Single swaps in an antibody Fv against a Flavobacterium DUF4252 domain-containing protein

Target sequence: MKKLYFIVTLLFLSTATFAQSDAILNFRQVVKEIPNQFDNLKKDLLQDNTEKNYKLYSSKIEDMPISKTIISISPKDGHVYIVTFNVEQMDSMMLRIFGSISQQYINELNEMVKSGNYKGRDYNSNGESITELTDAKDQLVLQYISSSKEHVLIFYGALTK

Starting Fv: VH: EVQLQQSGPELVKPGASVKMSCKASGYTSTNYAMNWVKQSHGKSLEWIGRIDPEDGEIFYNQKFKGKATLTVDKSSRTAHMELRSLTSADSALYFCVRTYSRHYIIRDYWGQGTTVTVSS VL: DILLTQSPAILSVSPGERVSFSCRASQSKKTVVHWYQQRTNGSPRLVIKYNDELASGIPSRFSGSGSGTDFTLSINSVESEDIADYYCQQYLEDGYTFGGGTKLEIK

Modelled complex:
């Protein structure tokens, strides 16, 4: 039975390492697509209300087992890329993986602010912690909204044409 | 913790009007809008309209234009709905529903409902 | 107007059985639905978002599927606490529309 234990352990470690690497690469890929309003990331059309300029797409970037992604287009908010993590549904192993991934997101946000190209703000609202990044034009670029129930990572497509 | 408190049941005569309230308790956020939903005897749910408390922008279901009027009192954090020219078809349970103002974030909080009974 | 048609009106099952709820949109273009549960004397609560995303605090025995205009909510092993009415709902820029609901009963 030691053989099965080692196989399970190796798969577990490999899965965790793979998820962390993909999370950073995916984060950076979405940031890179902000000027292009995520056009290269839109995959399946999920909802189409063309008369109201309202659409939802899935993403070409595959969801991790712990996340769900949609891309929204609306007149009010433009193009928005949303990743949701259902923390209440996570077991202890998923929470450890998510903890590592969320720390990497925080590190990436800090590096973006440190670059001088973005300004960061933290505040609390309605029982949630919110981190926001704005660009040099004071346009909203990113929000990270966290609570005990779920975390939501939101990227905003550039409004400037 | 309970976030929304609706006013009590209403017994009214045909042709009258009724005004009900929905008060948010605890924290208030500018990221939320107030919706109203009718639940008729046959269990059906119908969206009546939405009011954004920051700018007062109102969206109505066309079916309820002229029947329902939505208002908000920012100072008391209380939303109101008035139903006019009541008939027996207006007898229903009415919910206020606080939703995230950005529709792609699905978060809602439902009040307990206000029962309206229209009888002769 | 755009309609969401739920069928059947009533589902009667034994404890532990799998059950599925159907929702169909009348429009030709694709949509996305959310699913709500309403227990007797309770307010509706969100169960499934965006066709298949489990809402916070909802047991994993609930699942959603479907795309386009046909959607399904499933409970893989019904428990007594699942006795409720179930509604599908969609957002359109004009507001929200709900299905007529399906009542779940235990035999």
């Amino acid at each position: 039975m030691k053989k099965l234990y080692f196989i399970v352990t190796l798969l577990f470690l490999s899965t965790a390492t793979f998820a962390q690497s993909d999370a950073i690469l995916n984060f950076r890929q979405v940031v890179k697509e902000i000027p292009n309003q995520f056009d290269n990331l839109k995959k399946d059309l999920l909802q189409d209300n063309t008369e109201k300029n309202y659409k939802l797409y899935s993403s070409k970037i595959e969801d991790m087992p712990i996340s769900k992604t949609i891309i929204s287009i609306s007149p009010k908010d433009g193009h928005v890329y949303i990743v949701t993590f259902n923390v209440e549904q996570m077991d202890s192993m998923m929470l450890r993986i998510f903890g590592s991934i969320s720390q990497q997101y925080i590190n990436e946000l800090n590096e973006m602010v440190k670059s001088g190209n973005y300004k960061g703000r933290d505040y609390n609202s309605n029982g949630e912690s919110i981190t926001e990044l704005t660009d040099a034009k004071d346009q909203l670029v990113l929000q990270y909204i966290s609570s005990s129930k779920e975390h939501v990572l939101i990227f905003y497509g550039a409004l400037t044409k | 913790e309970v976030q929304l408190q609706q006013s009590g049941p209403e017994l009214v005569k045909p042709g009258a009007s009724v005004k009900m309230s929905c008060k948010a308790s605890g924290y208030t956020s500018t990221n939320y809008a107030m919706n109203w939903v009718k639940q008729s005897h046959g269990k059906s749910l119908e969206w009546i309209g939405r009011i954004d408390p920051e700018d007062g922008e109102i969206f109505y279901n066309q079916k309820f234009k002229g029947k329902a009027t939505l208002t908000v009192d920012k100072s008391s954090r209380t939303a109101h709905m008035e139903l006019r020219s009541l008939t027996s078809a207006d007898s229903a349970l009415y919910f206020c529903v606080r939703t995230y103002s950005r529709h792609y974030i699905i978060r809602d909080y439902w009040g307990q409902g206000t029962t309206v009974t229209v009888s002769s | 107007d755009i309609l969401l048609t739920q069928s059947p009106a009533i589902l009667s099952v034994s404890p532990g059985e799998r059950v599925s709820f159907s929702c169909r949109a009348s429009q030709s273009k694709k949509t996305v639905v959310h699913w709500y549960q309403q227990r007797t004397n309770g307010s509706p609560r969100l169960v499934i978002k965006y066709n298949d995303e489990l809402a916070s605090g909802i047991p994993s025995r609930f699942s959603g599927s479907g795309s386009g205009t046909d959607f399904t909510l499933s409970i893989n092993s019904v428990e007594s606490e699942d006795i409720a009415d179930y509604y599908c709902q969609q957002y359109l820029e004009d507001g929200y529309t709900f299905g007529g609901g399906t009542k779940l009963e235990i035999k």

The site lies mostly on the target's beta strands, where hydrophobic residues such as Leu56, Ile70, Ile82 and Ile154 mix with charged ones such as Lys68, Glu128 and Glu150. Nearby loops and a little helix complete it. Numbering is sequential along each chain, and antibody residues are marked heavy-chain or light-chain.

Nothing here is measured: the structures are predicted, and each effect is judged by the model's interface score. Each trial makes one swap in the template, the best design so far.

Trial 1 puts asparagine in place of heavy-chain Arg107, a CDR-H3 residue that forms salt bridges with target Glu128 and Glu150. The modelled interface deteriorates. Asparagine only grazes the two glutamates, and a short, neutral side chain probably cannot replace a long, positive one at this acidic patch.

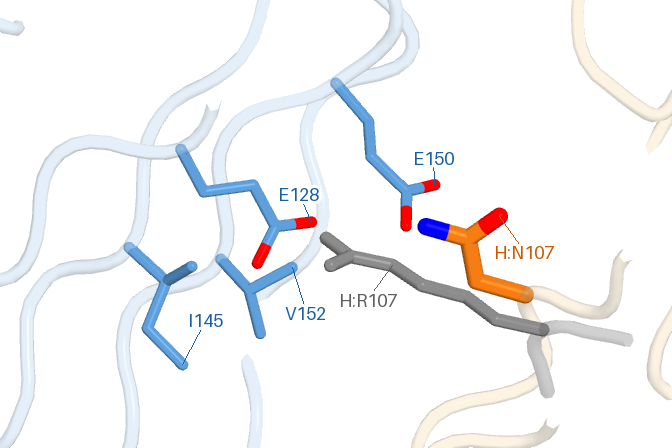
Asparagine (orange) in place of heavy-chain Arg107 (gray), with target Glu128, Ile145, Glu150 and Val152 in blue. The close-ups each come from a single predicted structure, whose polar contacts are dashed; a bond that most other predictions lack is treated as absent in the text.

Trial 2 tries glycine in place of light-chain Tyr50, which rests against target Leu56 and Ile70 from CDR-L2. The variant is far inferior by the score. The model cannot place it with confidence, so the likely cause, loss of a ring covering two hydrophobic side chains, is inferred from the template alone.

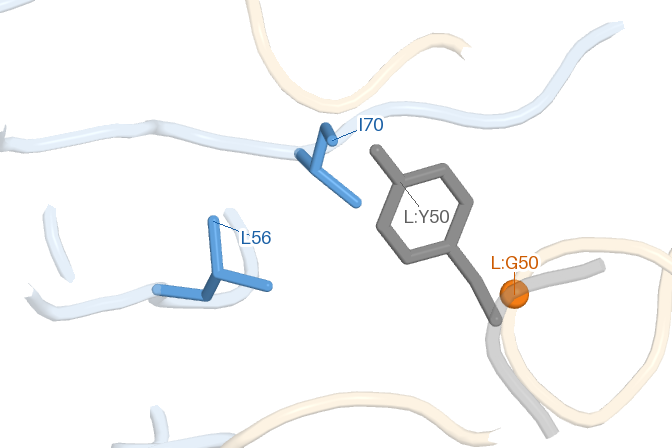
Glycine in place of light-chain Tyr50, laid onto the template's pose, with target Leu56 and Ile70.

Trial 3 sets tyrosine in place of heavy-chain Arg107, the partner of target Glu128 and Glu150. The modelled interface deteriorates sharply. Tyrosine merely brushes target Glu150 and Val152, while heavy-chain His103 loses its hydrogen bond to target Tyr54 and heavy-chain Tyr104 its packing against target Asp77 and Val80. Like asparagine, tyrosine removes the charge, and its bulk may also disturb the loop.

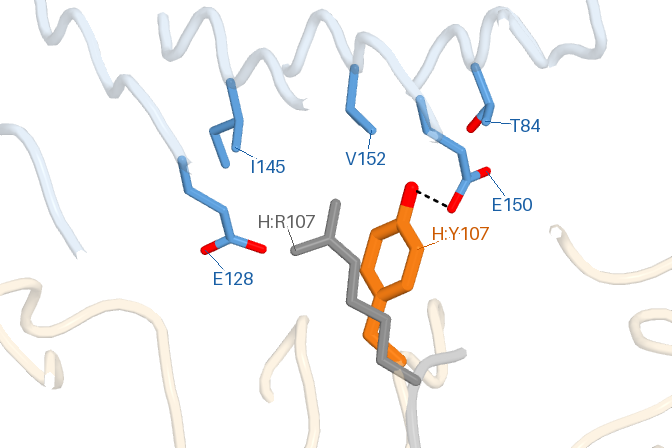
Tyrosine in place of heavy-chain Arg107, near target Glu128, Glu150 and Val152.

Trial 4 has isoleucine in place of heavy-chain His103, a CDR-H3 residue that lies against target Tyr54 and hydrogen-bonds to it. By the score, the result is much inferior. Isoleucine keeps the packing but not the bond, and light-chain Tyr91 loses its contacts with target Gln47 and Tyr54. A flat, polar ring seems to suit this spot better than a branched hydrocarbon.

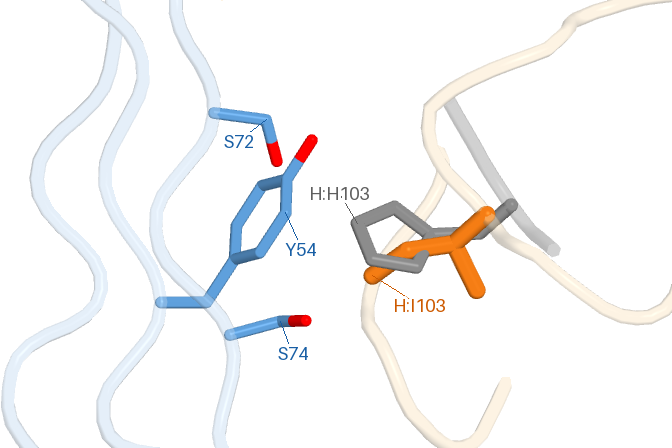
Isoleucine in place of heavy-chain His103, with target Tyr54, Ser72 and Ser74.

Trial 5 puts tryptophan in place of heavy-chain Tyr109, which ends CDR-H3 and has no consistent contact with the target. The score stays about level. Tryptophan finds no lasting partner either, which probably explains why the larger ring matters so little.

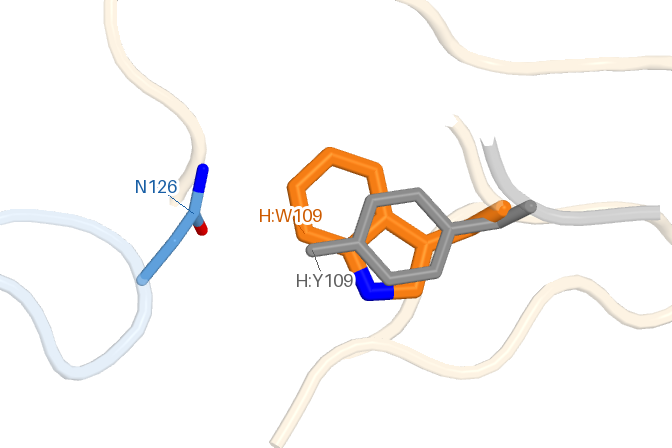
Tryptophan in place of heavy-chain Tyr109, with target Asn126.

Trial 6 tests arginine in place of light-chain Lys29, which leans on target Asp48 from CDR-L1. The modelled interface is essentially unchanged. Arginine skims target Asp48, Thr50 and Glu51, and either positive side chain may serve beside this acidic stretch.

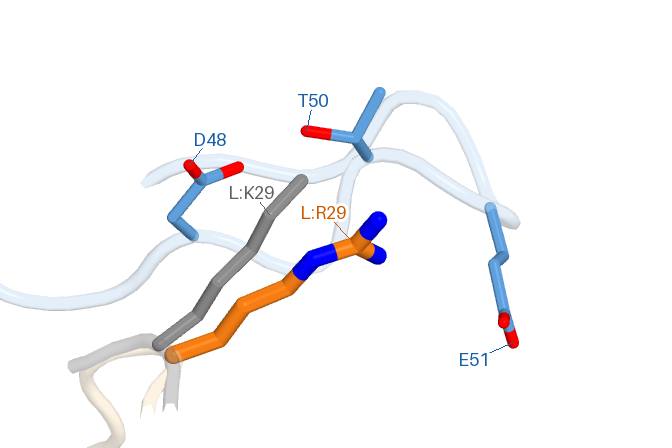
Arginine in place of light-chain Lys29, with target Asp48, Thr50 and Glu51.

Trial 7 brings isoleucine in place of light-chain Thr31, a CDR-L1 residue that sits against target Gln47 and hydrogen-bonds to it. The variant scores about as the template does. Isoleucine has only faint contact with target Leu46, Gln47 and Asn49. Elsewhere, heavy-chain His103 moves its hydrogen bond from target Tyr54 to Ser72, heavy-chain Tyr104 reaches target Ile154, and light-chain Tyr91 loses its contacts. The gains and losses may cancel.

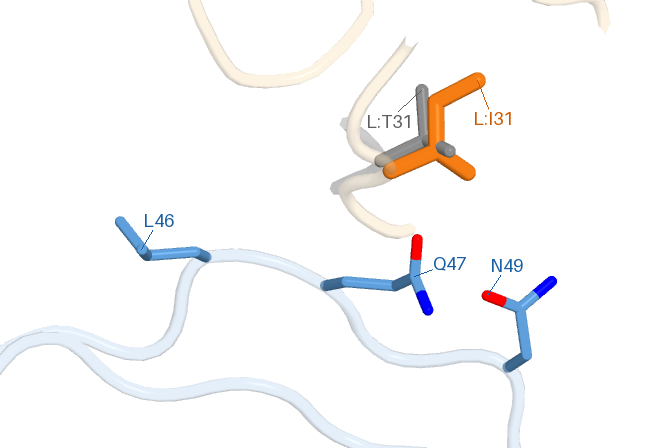
Isoleucine in place of light-chain Thr31, with target Leu46, Gln47 and Asn49.

Trial 8 sets isoleucine in place of light-chain Glu93, which lies along target Lys52 from CDR-L3. The modelled interface improves, and this variant becomes the template. Isoleucine keeps the contact with target Lys52 and adds Tyr54 and Pro75. The lysine's carbon chain and the two rings plausibly suit a hydrophobic partner better than a carboxylate. Heavy-chain His103 again shifts its bond to target Ser72, and heavy-chain Tyr32 and Tyr104 meet target Asn126 and Ile154, respectively.

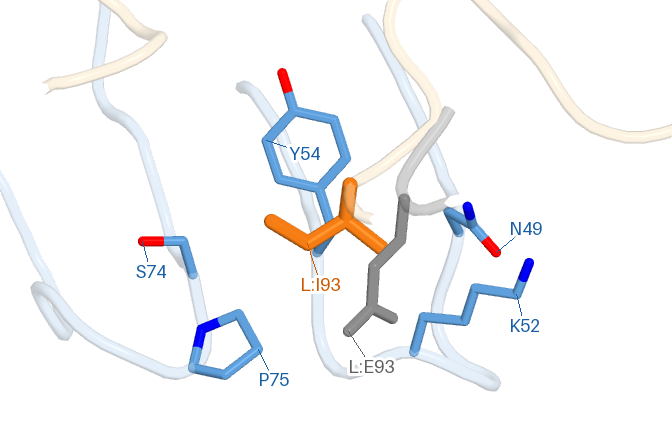
Isoleucine in place of light-chain Glu93, near target Lys52, Tyr54 and Pro75.

Trial 9 tries leucine in place of heavy-chain Ile105, which meets target Ile154 from CDR-H3. The score hardly moves. Leucine touches the same residue, so despite some shifts in neighboring contacts, the position appears to accept either hydrophobic shape.

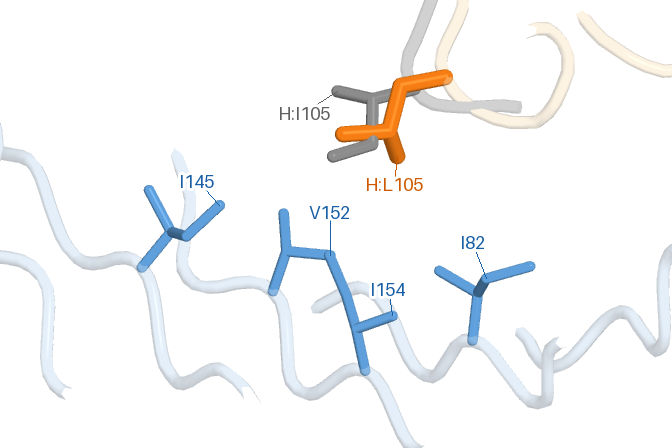
Leucine in place of heavy-chain Ile105, with target Ile82, Ile145, Val152 and Ile154.

Trial 10 has aspartate in place of light-chain Leu92, a CDR-L3 residue with a backbone hydrogen bond to target Asn49. The modelled interface holds about steady. Aspartate forms a salt bridge with target Lys52, but the backbone bond goes, as does a bridge from heavy-chain Glu57 to target Lys76. The trade is apparently even.

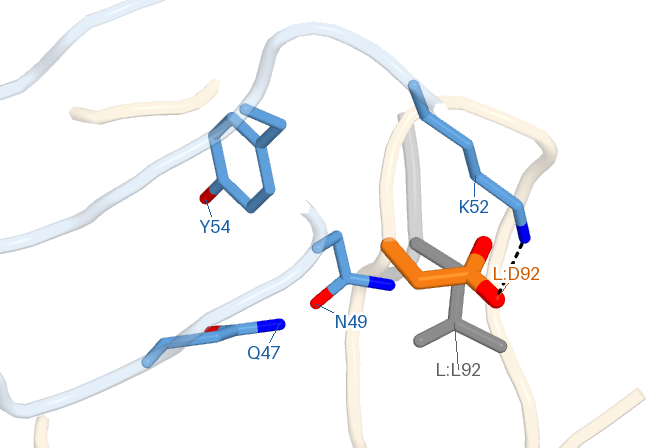
Aspartate in place of light-chain Leu92, with target Gln47, Asn49, Lys52 and Tyr54.

Trial 11 puts valine in place of light-chain Thr31, still hydrogen-bonded to and resting on target Gln47. This variant is far inferior by the score. Valine lacks the hydroxyl and scarcely reaches target Leu46 and Gln47. Yet isoleucine gives up the same bond without penalty in the earlier template, so the contacts do not explain this drop.

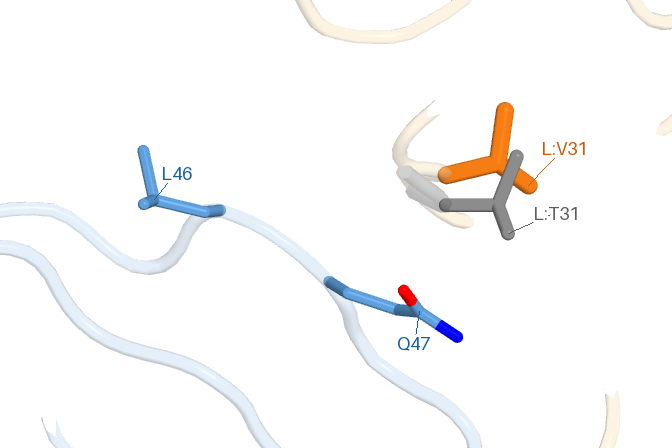
Valine in place of light-chain Thr31, with target Leu46 and Gln47.

Trial 12 tests histidine in place of light-chain Val32, a CDR-L1 residue set among target Leu46, Gln47 and Leu56. The modelled interface deteriorates severely, and no reliable pose emerges. A larger, polar ring probably fits poorly against the two leucines.

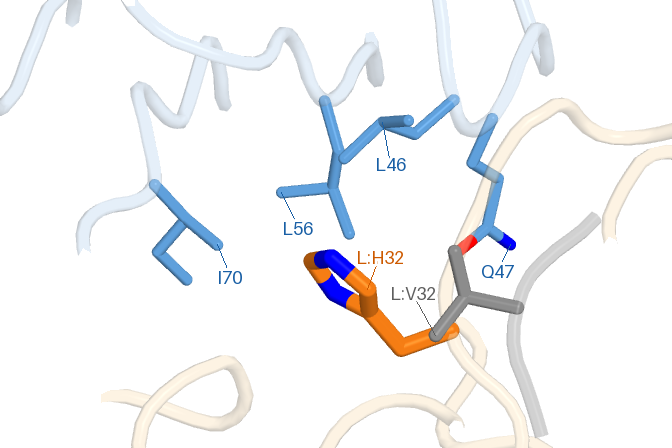
Histidine in place of light-chain Val32, laid onto the template's pose, with target Leu46, Gln47, Leu56 and Ile70.

Trial 13 brings phenylalanine in place of light-chain Glu53, a CDR-L2 residue that touches target Lys68 and sits near the like-charged target Glu150. The variant is superior by the score and becomes the template. The ring lies against target Ile66, Ser67, Lys68, Thr84 and Asn86. Broader packing and relief of charge repulsion may both contribute, and this swap cannot separate them.

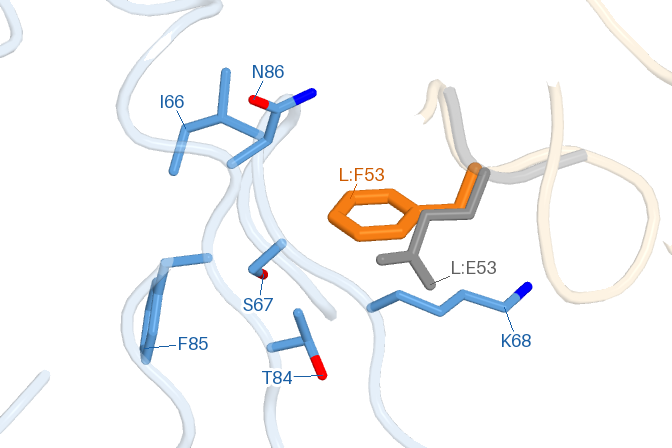
Phenylalanine in place of light-chain Glu53, near target Ile66, Ser67, Lys68, Thr84 and Asn86.

Trial 14 sets lysine in place of light-chain Tyr50, which now contacts target Lys68 as well as Leu56 and Ile70. The modelled interface deteriorates greatly, leaving the pose uncertain. As with glycine, losing the ring is the likely cause, and a positive charge near target Lys68 may add to the cost.

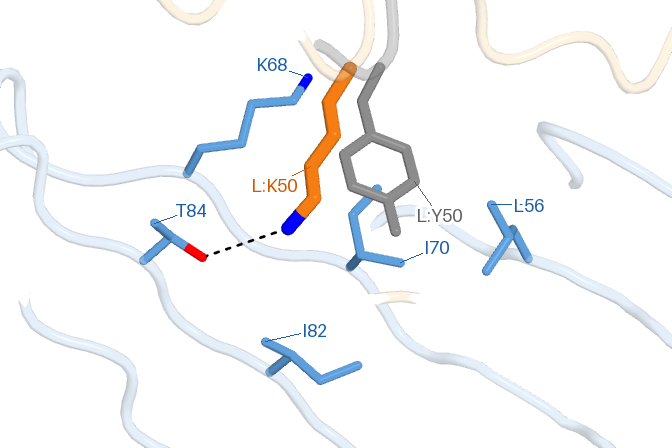
Lysine in place of light-chain Tyr50, with target Leu56, Lys68 and Ile70.

Trial 15 tries serine in place of light-chain Tyr91, a CDR-L3 residue that rests on target Tyr54 and has a backbone hydrogen bond to target Gln47. The score is much the same, and the template stays. Serine makes only glancing contact with target Gln47. The ring appears dispensable here, perhaps because light-chain Ile93 also covers target Tyr54.

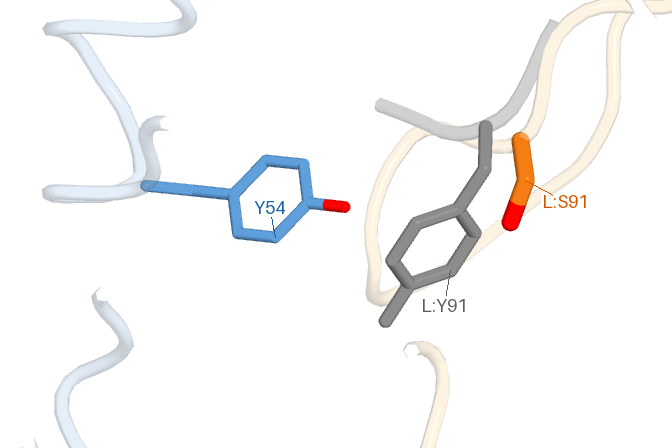
Serine in place of light-chain Tyr91, with target Tyr54.

The best design carries isoleucine in place of light-chain Glu93 and phenylalanine in place of light-chain Glu53. It is far superior to the start by the score, and its interface is predicted with confidence.

Final Fv: VH: EVQLQQSGPELVKPGASVKMSCKASGYTSTNYAMNWVKQSHGKSLEWIGRIDPEDGEIFYNQKFKGKATLTVDKSSRTAHMELRSLTSADSALYFCVRTYSRHYIIRDYWGQGTTVTVSS VL: DILLTQSPAILSVSPGERVSFSCRASQSKKTVVHWYQQRTNGSPRLVIKYNDFLASGIPSRFSGSGSGTDFTLSINSVESEDIADYYCQQYLIDGYTFGGGTKLEIK

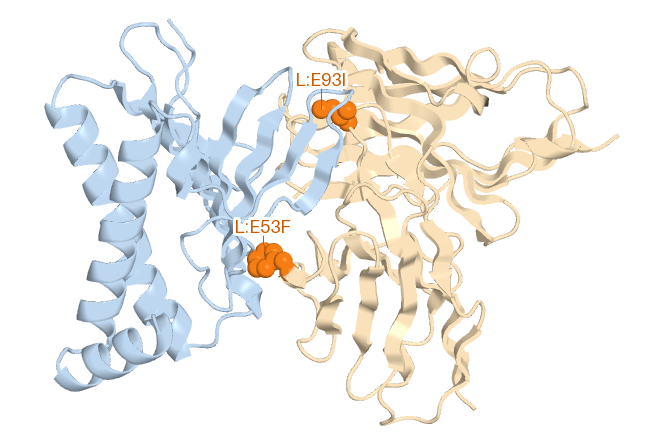
The final complex, with the target pale blue, the Fv pale orange, and light-chain Phe53 and Ile93 as orange spheres.

The predictions favor a light chain that presents hydrophobic side chains to this target. That means an aromatic ring at light-chain position 50 over target Leu56 and Ile70, and a small nonpolar residue at light-chain position 32 against target Leu46 and Leu56. Light-chain Phe53 beside target Ile66 and Lys68, and light-chain Ile93 against target Tyr54 and Pro75, are each preferred to glutamate.

In the heavy chain, they favor a long, positive side chain at position 107 for target Glu128 and Glu150, and a hydrogen-bonding ring at position 103 by target Tyr54 and Ser72. Heavy-chain position 105 takes isoleucine or leucine. Heavy-chain Tyr104 makes broad contact but is untested.

The model tolerates the swaps tried at heavy-chain position 109 and light-chain positions 29, 91 and 92, without gain. Threonine is the cautious choice at light-chain position 31, where results are mixed. The predictions argue against removing the ring of light-chain Tyr50, putting a bulky polar residue in place of light-chain Val32, making heavy-chain His103 aliphatic, or neutralizing heavy-chain Arg107.